Minibinder variants against a hydrogenase expression/formation protein

A tryptophan on a helix marks the binding site of this hydrogenase expression/formation protein from Pseudomonadota. Nearby lie a leucine-bearing loop and a helix that mixes hydrophobic and charged side chains. The binder, 64 residues long, meets this surface with two helices. All structures, and the effect of every change, are computed rather than measured.

Target sequence: MELMGTSPKIDLYSHPLFLRMVNEHGFESCDKDIFPQFLQKPGLSMVVFIEDPNRMKETMDALVIAPELAKSCGLIEHKAVVGPPNARKLAVTYGFKRWPALVFFRDGKYLGAVDGLRLWADLVREADEIMHSEPHYPPSVGIPVRSI

Starting binder: HPSPEEIEQEDENFEILLFTFPALFELAKDSGEKRNRLLSIVLEGLLGGEPSMDIIAKLEAVVA

Here is the predicted structure of the unmutated complex.
């Protein structure tokens, strides 16, 4: 007889929606060692920072919405997703506060971030504004972290 | 505030929503207008805390 009151833990990296993101939508899953190499790609990149979905249910929203944003924004040439355990440490570098977050780069240089969910029209508009901006240092840190 | 049973039911419904939306989005892929409506509905519902089954019903109505 099975016991009530125990919920299954979500295993993010084996979850079908995560695997779809990586295997069907062209997102590279980056850890702390791969992420600096990903940023060396020329052109415009979008990086999705996500938390453990057992701690933050909104992670699952990003797995569905971020691919659709990438399809809507033809300027995005490279896509990555960064999750636990590395995401929190890397997030300090970029100064965003709300999760999940979309962080944009051009030629490996920070452009800006959209942190937390938005209404669709606002998400598209904010992302578009960032993708047409000039590189600058993130709000929390004056020293970029680009090399291994 | 919701009971423990209502929270568990909404978690199950949320899983249904997460798998339903991509399938409905694929059905609407050839219409930019429908694509934008689906994305607006799902984000409005999520941000507004709508029950997942209500969001699903709105999405299905777009592609019906």
């Amino acid at each position: 007889m099975e016991l009530m009151g125990t919920s299954p833990k979500i295993d993010l990296y084996s979850h079908p929606l995560f695997l779809r993101m990586v295997n069907e939508h062209g997102f590279e899953s980056c850890d702390k060692d791969i992420f600096p190499q990903f940023l060396q790609k020329p052109g415009l990149s979008m990086v999705v920072f996500i938390e453990d979905p057992n701690r933050m249910k909104e992670t699952m929203d990003a797995l569905v919405i971020a691919p659709e944003l990438a399809k809507s924004c033809g300027l995005i040439e490279h896509k990555a997703v960064v999750g636990p355990p590395n995401a929190r440490k890397l997030a300090v570098t970029y100064g965003f506060k709300r999760w999940p977050a979309l962080v944009f780069f051009r030629d490996g240089k920070y452009l800006g971030a959209v942190d937390g969910l938005r209404l669709w029209a606002d998400l598209v508009r904010e992302a578009d504004e960032i993708m047409h901006s000039e590189p600058h240092y993130p709000p929390s840190v004056g020293i970029p972290v680009r090399s291994i | 505030h919701p009971s423990p049973e209502e929270i568990e039911q909404e978690d199950e419904n949320f899983e249904i929503l997460l798998f339903t939306f991509p399938a409905l989005f694929e059905l609407a892929k050839d219409s930019g207008e429908k694509r934008n409506r689906l994305l607006s509905i799902v984000l409005e519902g999520l941000l507004g805390g709508e029950p997942s089954m209500d969001i699903i019903a709105k999405l299905e109505a777009v592609v019906a």

Each mutant is made from and compared with the baseline, the best design up to that point. All changes are in the binder.

1. L43D replaces a second-helix leucine that rests against target I65, L119 and W120. Here is what the change is predicted to do: it lowers affinity sharply. No reliable bound arrangement emerges, probably because burying a charge among these hydrophobic side chains is costly. L43 stays.

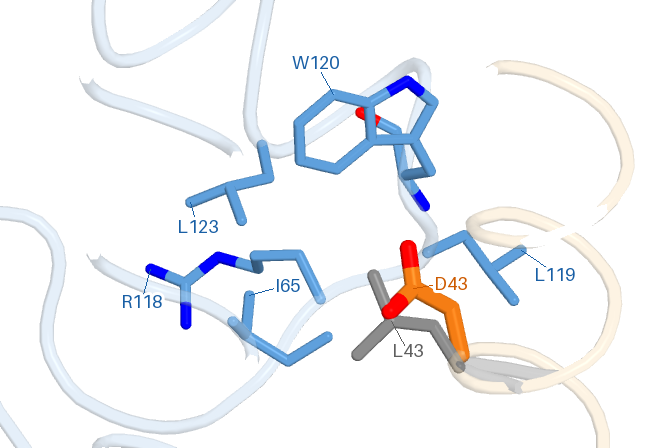
L43D laid onto the baseline's pose, with the old side chain gray, the new one orange, and target I65, R118, L119, W120 and L123 blue. Here and below, any dashes link polar atoms that lie close in one sampled model; the text follows the consensus of the predictions, so the two can differ.

2. L39Y changes the leucine one turn earlier, which touches target E68 and W120. This mutant is expected to be far less able to bind. It has no dependable placement on the target, which suggests that the ring needs more room than the position offers. The change is dropped.

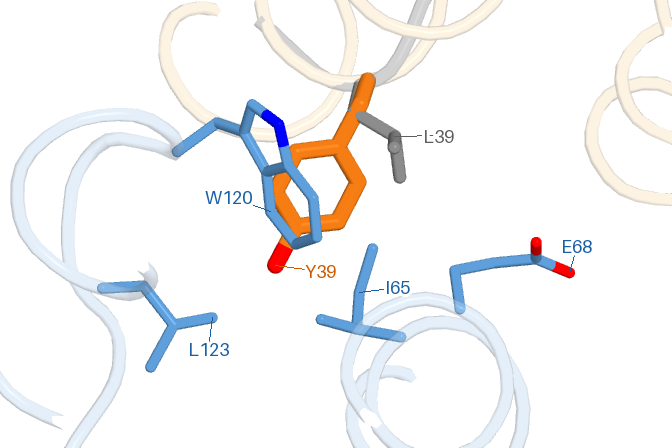
L39Y laid onto the baseline's pose, near target I65, E68, W120 and L123.

3. L39F puts a ring without a hydroxyl in place of the same leucine, beside target E68 and W120. It greatly weakens predicted binding. The bound arrangement is again uncertain, so the bulk or shape of the ring is a likelier obstacle than tyrosine's hydroxyl. The baseline stands.

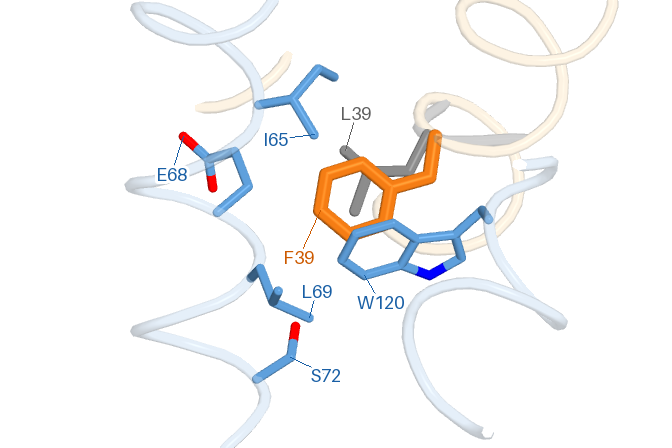
L39F laid onto the baseline's pose, near target I65, E68, L69, S72 and W120.

4. F19W enlarges a first-helix ring that lies on target H15 and P16. The mutant shows essentially unchanged binding in the prediction. W19 keeps target P16 and trades H15 for L17, apparently an even exchange. F19 is retained.

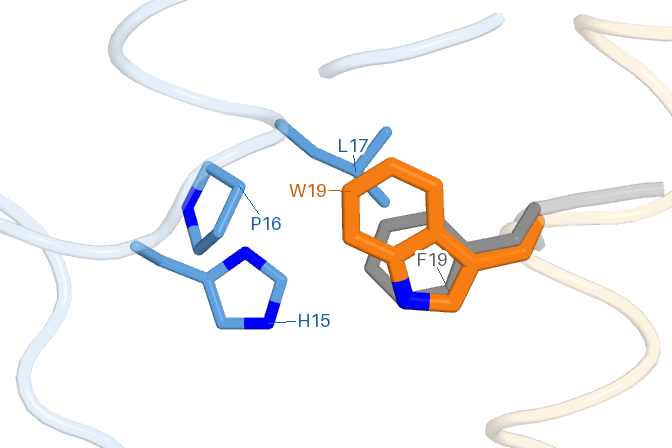
F19W beside target H15, P16 and L17.

5. L46R replaces a second-helix leucine that sits against target D61. With this change, the computed verdict for binding is a large improvement. R46 still lies against D61 and now forms a salt bridge with it, while binder F14 also gains contact with that aspartate. The likely benefit is that the carboxylate has a polar partner where leucine offered only hydrocarbon. This mutant becomes the baseline.

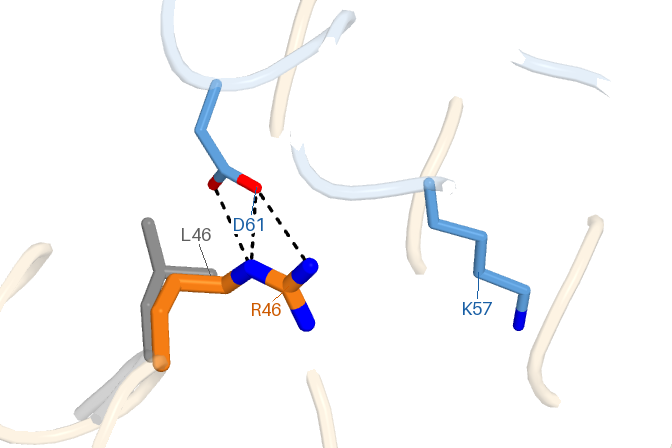
L46R with target K57 and D61.

6. V42F enlarges a second-helix valine that only grazes target I65. In the modelled complex, the mutant binds about as favorably as the baseline. F42 reaches target D61 and I65, but binder F14 loses its contact with D61, and binder R35 loses its salt bridge and backbone hydrogen bond to target E68. Gains and losses may cancel, and the change is not kept.

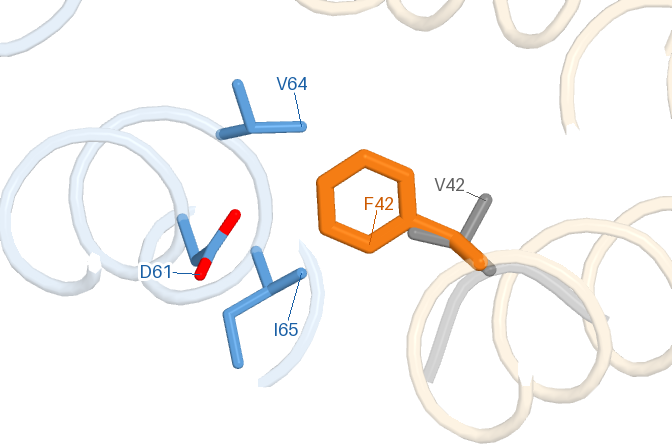
V42F with target D61, V64 and I65.

7. F14W, E15A and F25I alter the first helix together. F14 touches target K57, M60 and D61, E15 brushes target H15, and F25 leans on target E68. The predicted effect is to leave affinity about where it was. W14 holds K57 and M60 but not D61, A15 has no lasting contact, and I25 scarcely reaches E68. The lost contacts seem minor, though opposing effects could be hidden in the combination. None of the three is kept.

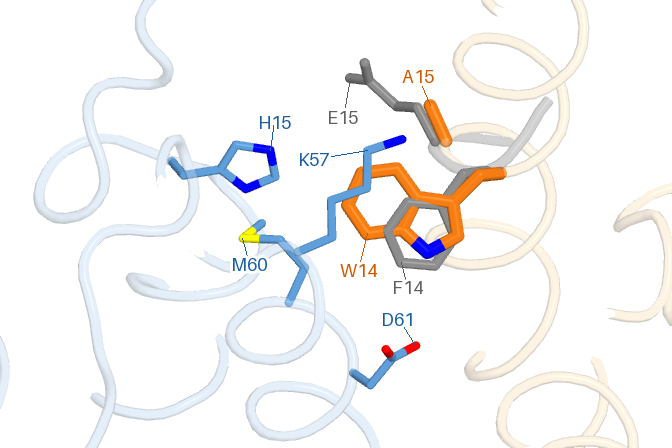
F14W and E15A with target H15, K57, M60 and D61.

8. L43Y puts an aromatic ring where leucine meets target I65, L119 and W120. The mutant is expected to leave the binder much less able to bind. Y43 keeps I65, touches target D61 and hydrogen-bonds to its backbone, but gives up L119 and W120. Binder R46 also stops packing against D61. The ring probably fits the leucine's niche poorly, and the new bond does not appear to compensate. L43 stays.

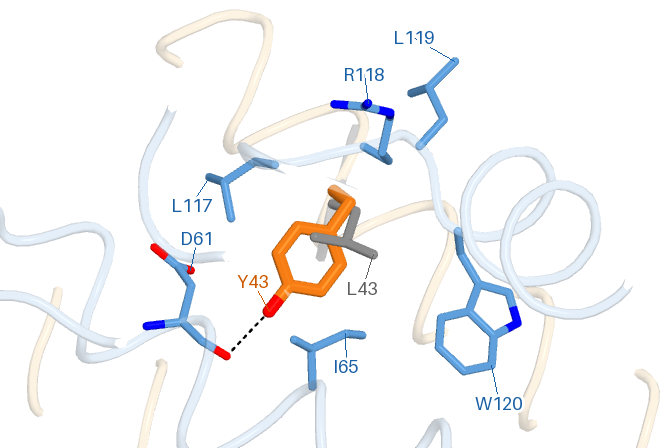
L43Y among target D61, I65, L117, R118, L119 and W120.

9. D11G, N36Y and L43W replace, respectively, a salt-bridge partner of target K57, a hydrogen-bond partner of target W120, and the leucine against target I65, L119 and W120. Together they severely weaken predicted binding, and no trustworthy complex results. Crowding at position 43 would agree with L43Y, but the three effects cannot be separated. The baseline stands.

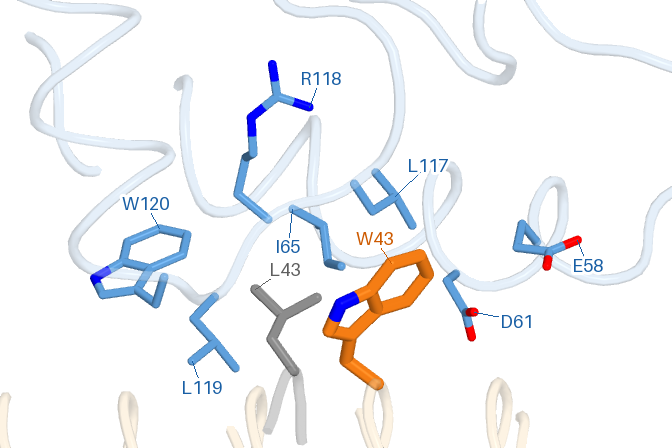
L43W among target E58, D61, I65, L117, R118, L119 and W120.

10. V42Y returns to the valine at the edge of target I65. This mutant shows better predicted binding. Y42 lies across target D61, V64 and I65 and hydrogen-bonds to D61. Binder F14 and L18 lose touch with target D61 and L17 respectively, and binder R35 loses its hydrogen bond to the backbone of target E68. Since phenylalanine brings no gain on the same baseline, the hydroxyl is the likely difference. Y42 joins R46 in the baseline.

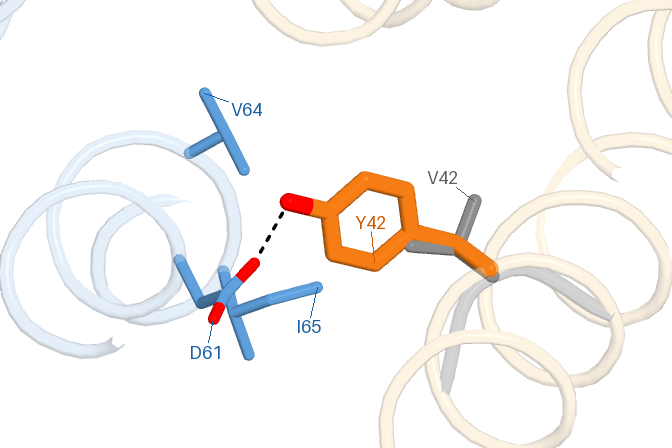
V42Y with target D61, V64 and I65.

11. F25M, G32P and L39A come together. F25 touches target E68, G32 has no regular target partner, and L39 touches target E68 and W120. Once they are introduced, the computed verdict for binding is improvement. M25 keeps E68, P32 stays clear of the target, A39 touches only W120, and binder F21 gains contact with E68. A smaller residue at 39 may ease the fit, consistent with the aromatic mutants there, but methionine or a stiffer backbone at proline could equally contribute. All three enter the baseline.

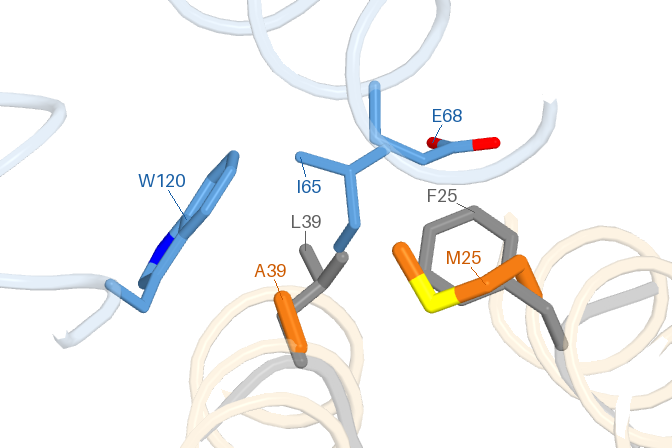
L39A and F25M with target I65, E68 and W120.

12. F14L removes the ring that rests on target K57 and M60. In the modelled complex, the mutant binds about as well as the baseline. L14 makes only glancing contact with K57, so the ring's packing appears to add little. F14 is retained.

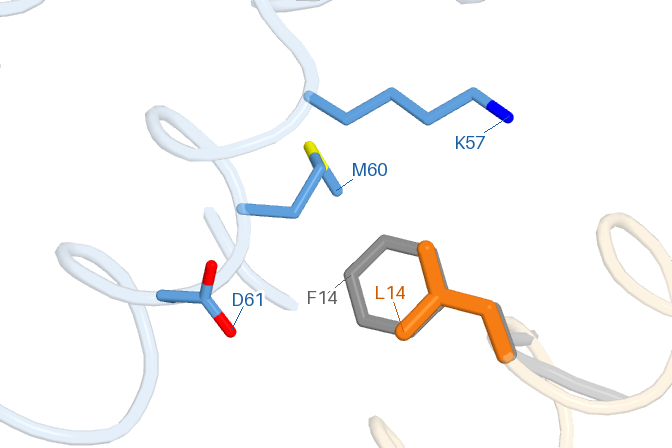
F14L with target K57, M60 and D61.

13. F21N, L43P and R46A affect both helices. F21 covers target V64, I65 and E68, L43 meets target I65, L119 and W120, and R46 pairs with target D61. Here the prediction is a steep fall in affinity. The binder has no reliable position on the target. Lost hydrophobic packing, a proline within a helix and a missing salt bridge are all plausible causes, and none is isolated. The changes are dropped.

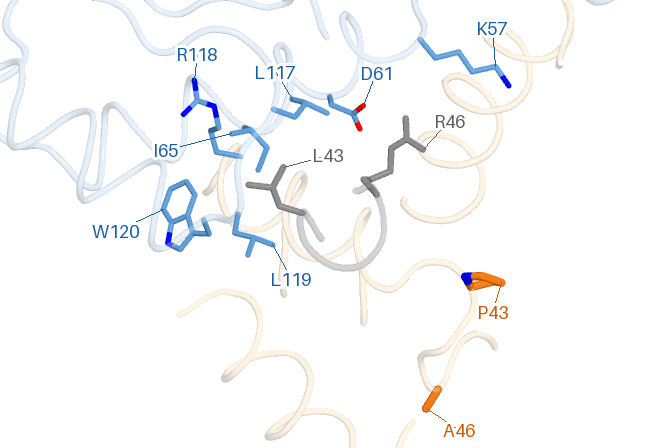
L43P and R46A laid onto the baseline's pose, near target K57, D61, I65, L119 and W120.

14. R46Y replaces the arginine that lies against target D61 and forms a salt bridge with it. The mutant is expected to be about as able to bind as the baseline. Y46 hydrogen-bonds to D61 and spreads over target E58, D61 and L117, while binder D11 loses its salt bridge to target K57. A neutral donor with broader packing can apparently stand in for the positive charge. R46 stays.

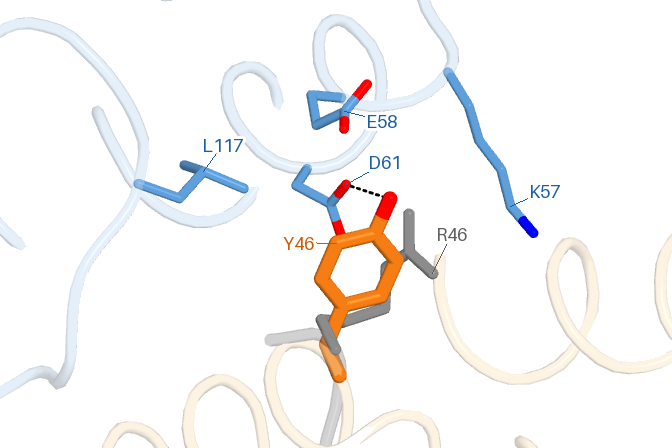
R46Y with target K57, E58, D61 and L117.

15. F14D, Y42W and L43G replace the ring on target K57 and M60, the tyrosine across target D61, V64 and I65, and the leucine on target I65, L119 and W120. The combination weakens predicted binding. D14 has no stable contact, W42 keeps D61 and V64 without the hydrogen bond, and G43 hardly reaches L119. Binder L18 and R46 lose packing on target V64 and D61 respectively, although binder F19 gains target R20 and binder R35 hydrogen-bonds to target S72 and the E68 backbone. The emptied leucine site and missing hydroxyl are reasonable but unseparated suspects. The baseline stands.

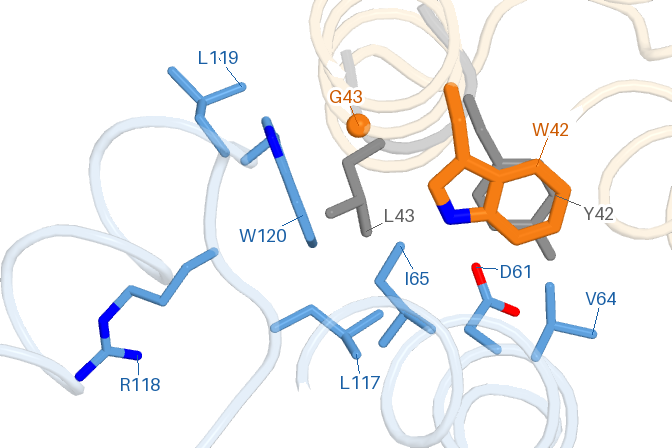
Y42W and L43G with target D61, V64, I65, L119 and W120.

16. N36A removes the second-helix amide that hydrogen-bonds to target W120. The mutant shows roughly unchanged binding in the prediction. A36 only skims W120, suggesting that the bond is worth little, perhaps because water can replace it. N36 is retained.

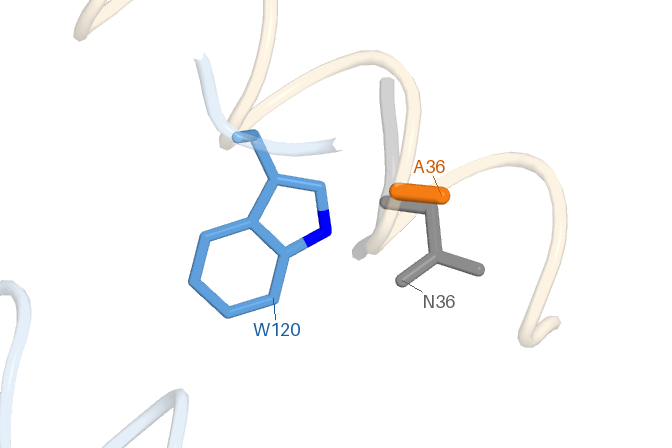
N36A beside target W120.

The best design overall is mutant 11, which carries F25M, G32P, L39A, V42Y and L46R. It is predicted to bind far better than the start, and its interface is modelled with confidence.

Final binder: HPSPEEIEQEDENFEILLFTFPALMELAKDSPEKRNRLASIYLEGRLGGEPSMDIIAKLEAVVA

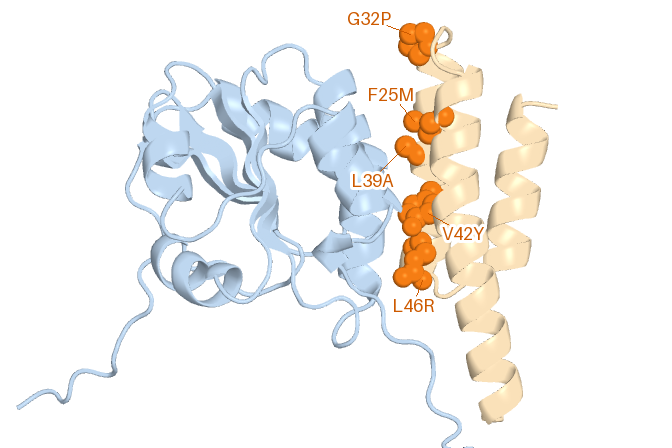
The whole final complex, with the target pale blue, the binder pale orange, and side chains that differ from the start as orange spheres.

The predictions favor a binder whose second helix combines a close hydrophobic fit with polar partners for target D61. They prefer leucine at binder position 43, against target I65, L119 and W120. Position 46 suits arginine or tyrosine, both able to bond to D61, and position 42 does best with tyrosine, which supplies both packing and a hydrogen bond. Alanine at 39 is favored in company with M25 and P32, though its own share is unknown.

Binder L18 and F21 cover the target helix around V64, and binder L47 covers the target loop from L117 to L119, but none is tested alone. Binder positions 14, 19 and 36 each tolerate the single change tried. The predictions argue against aromatic rings at 39 and against aspartate or tyrosine at 43, and they also disfavor every combination that removes L43.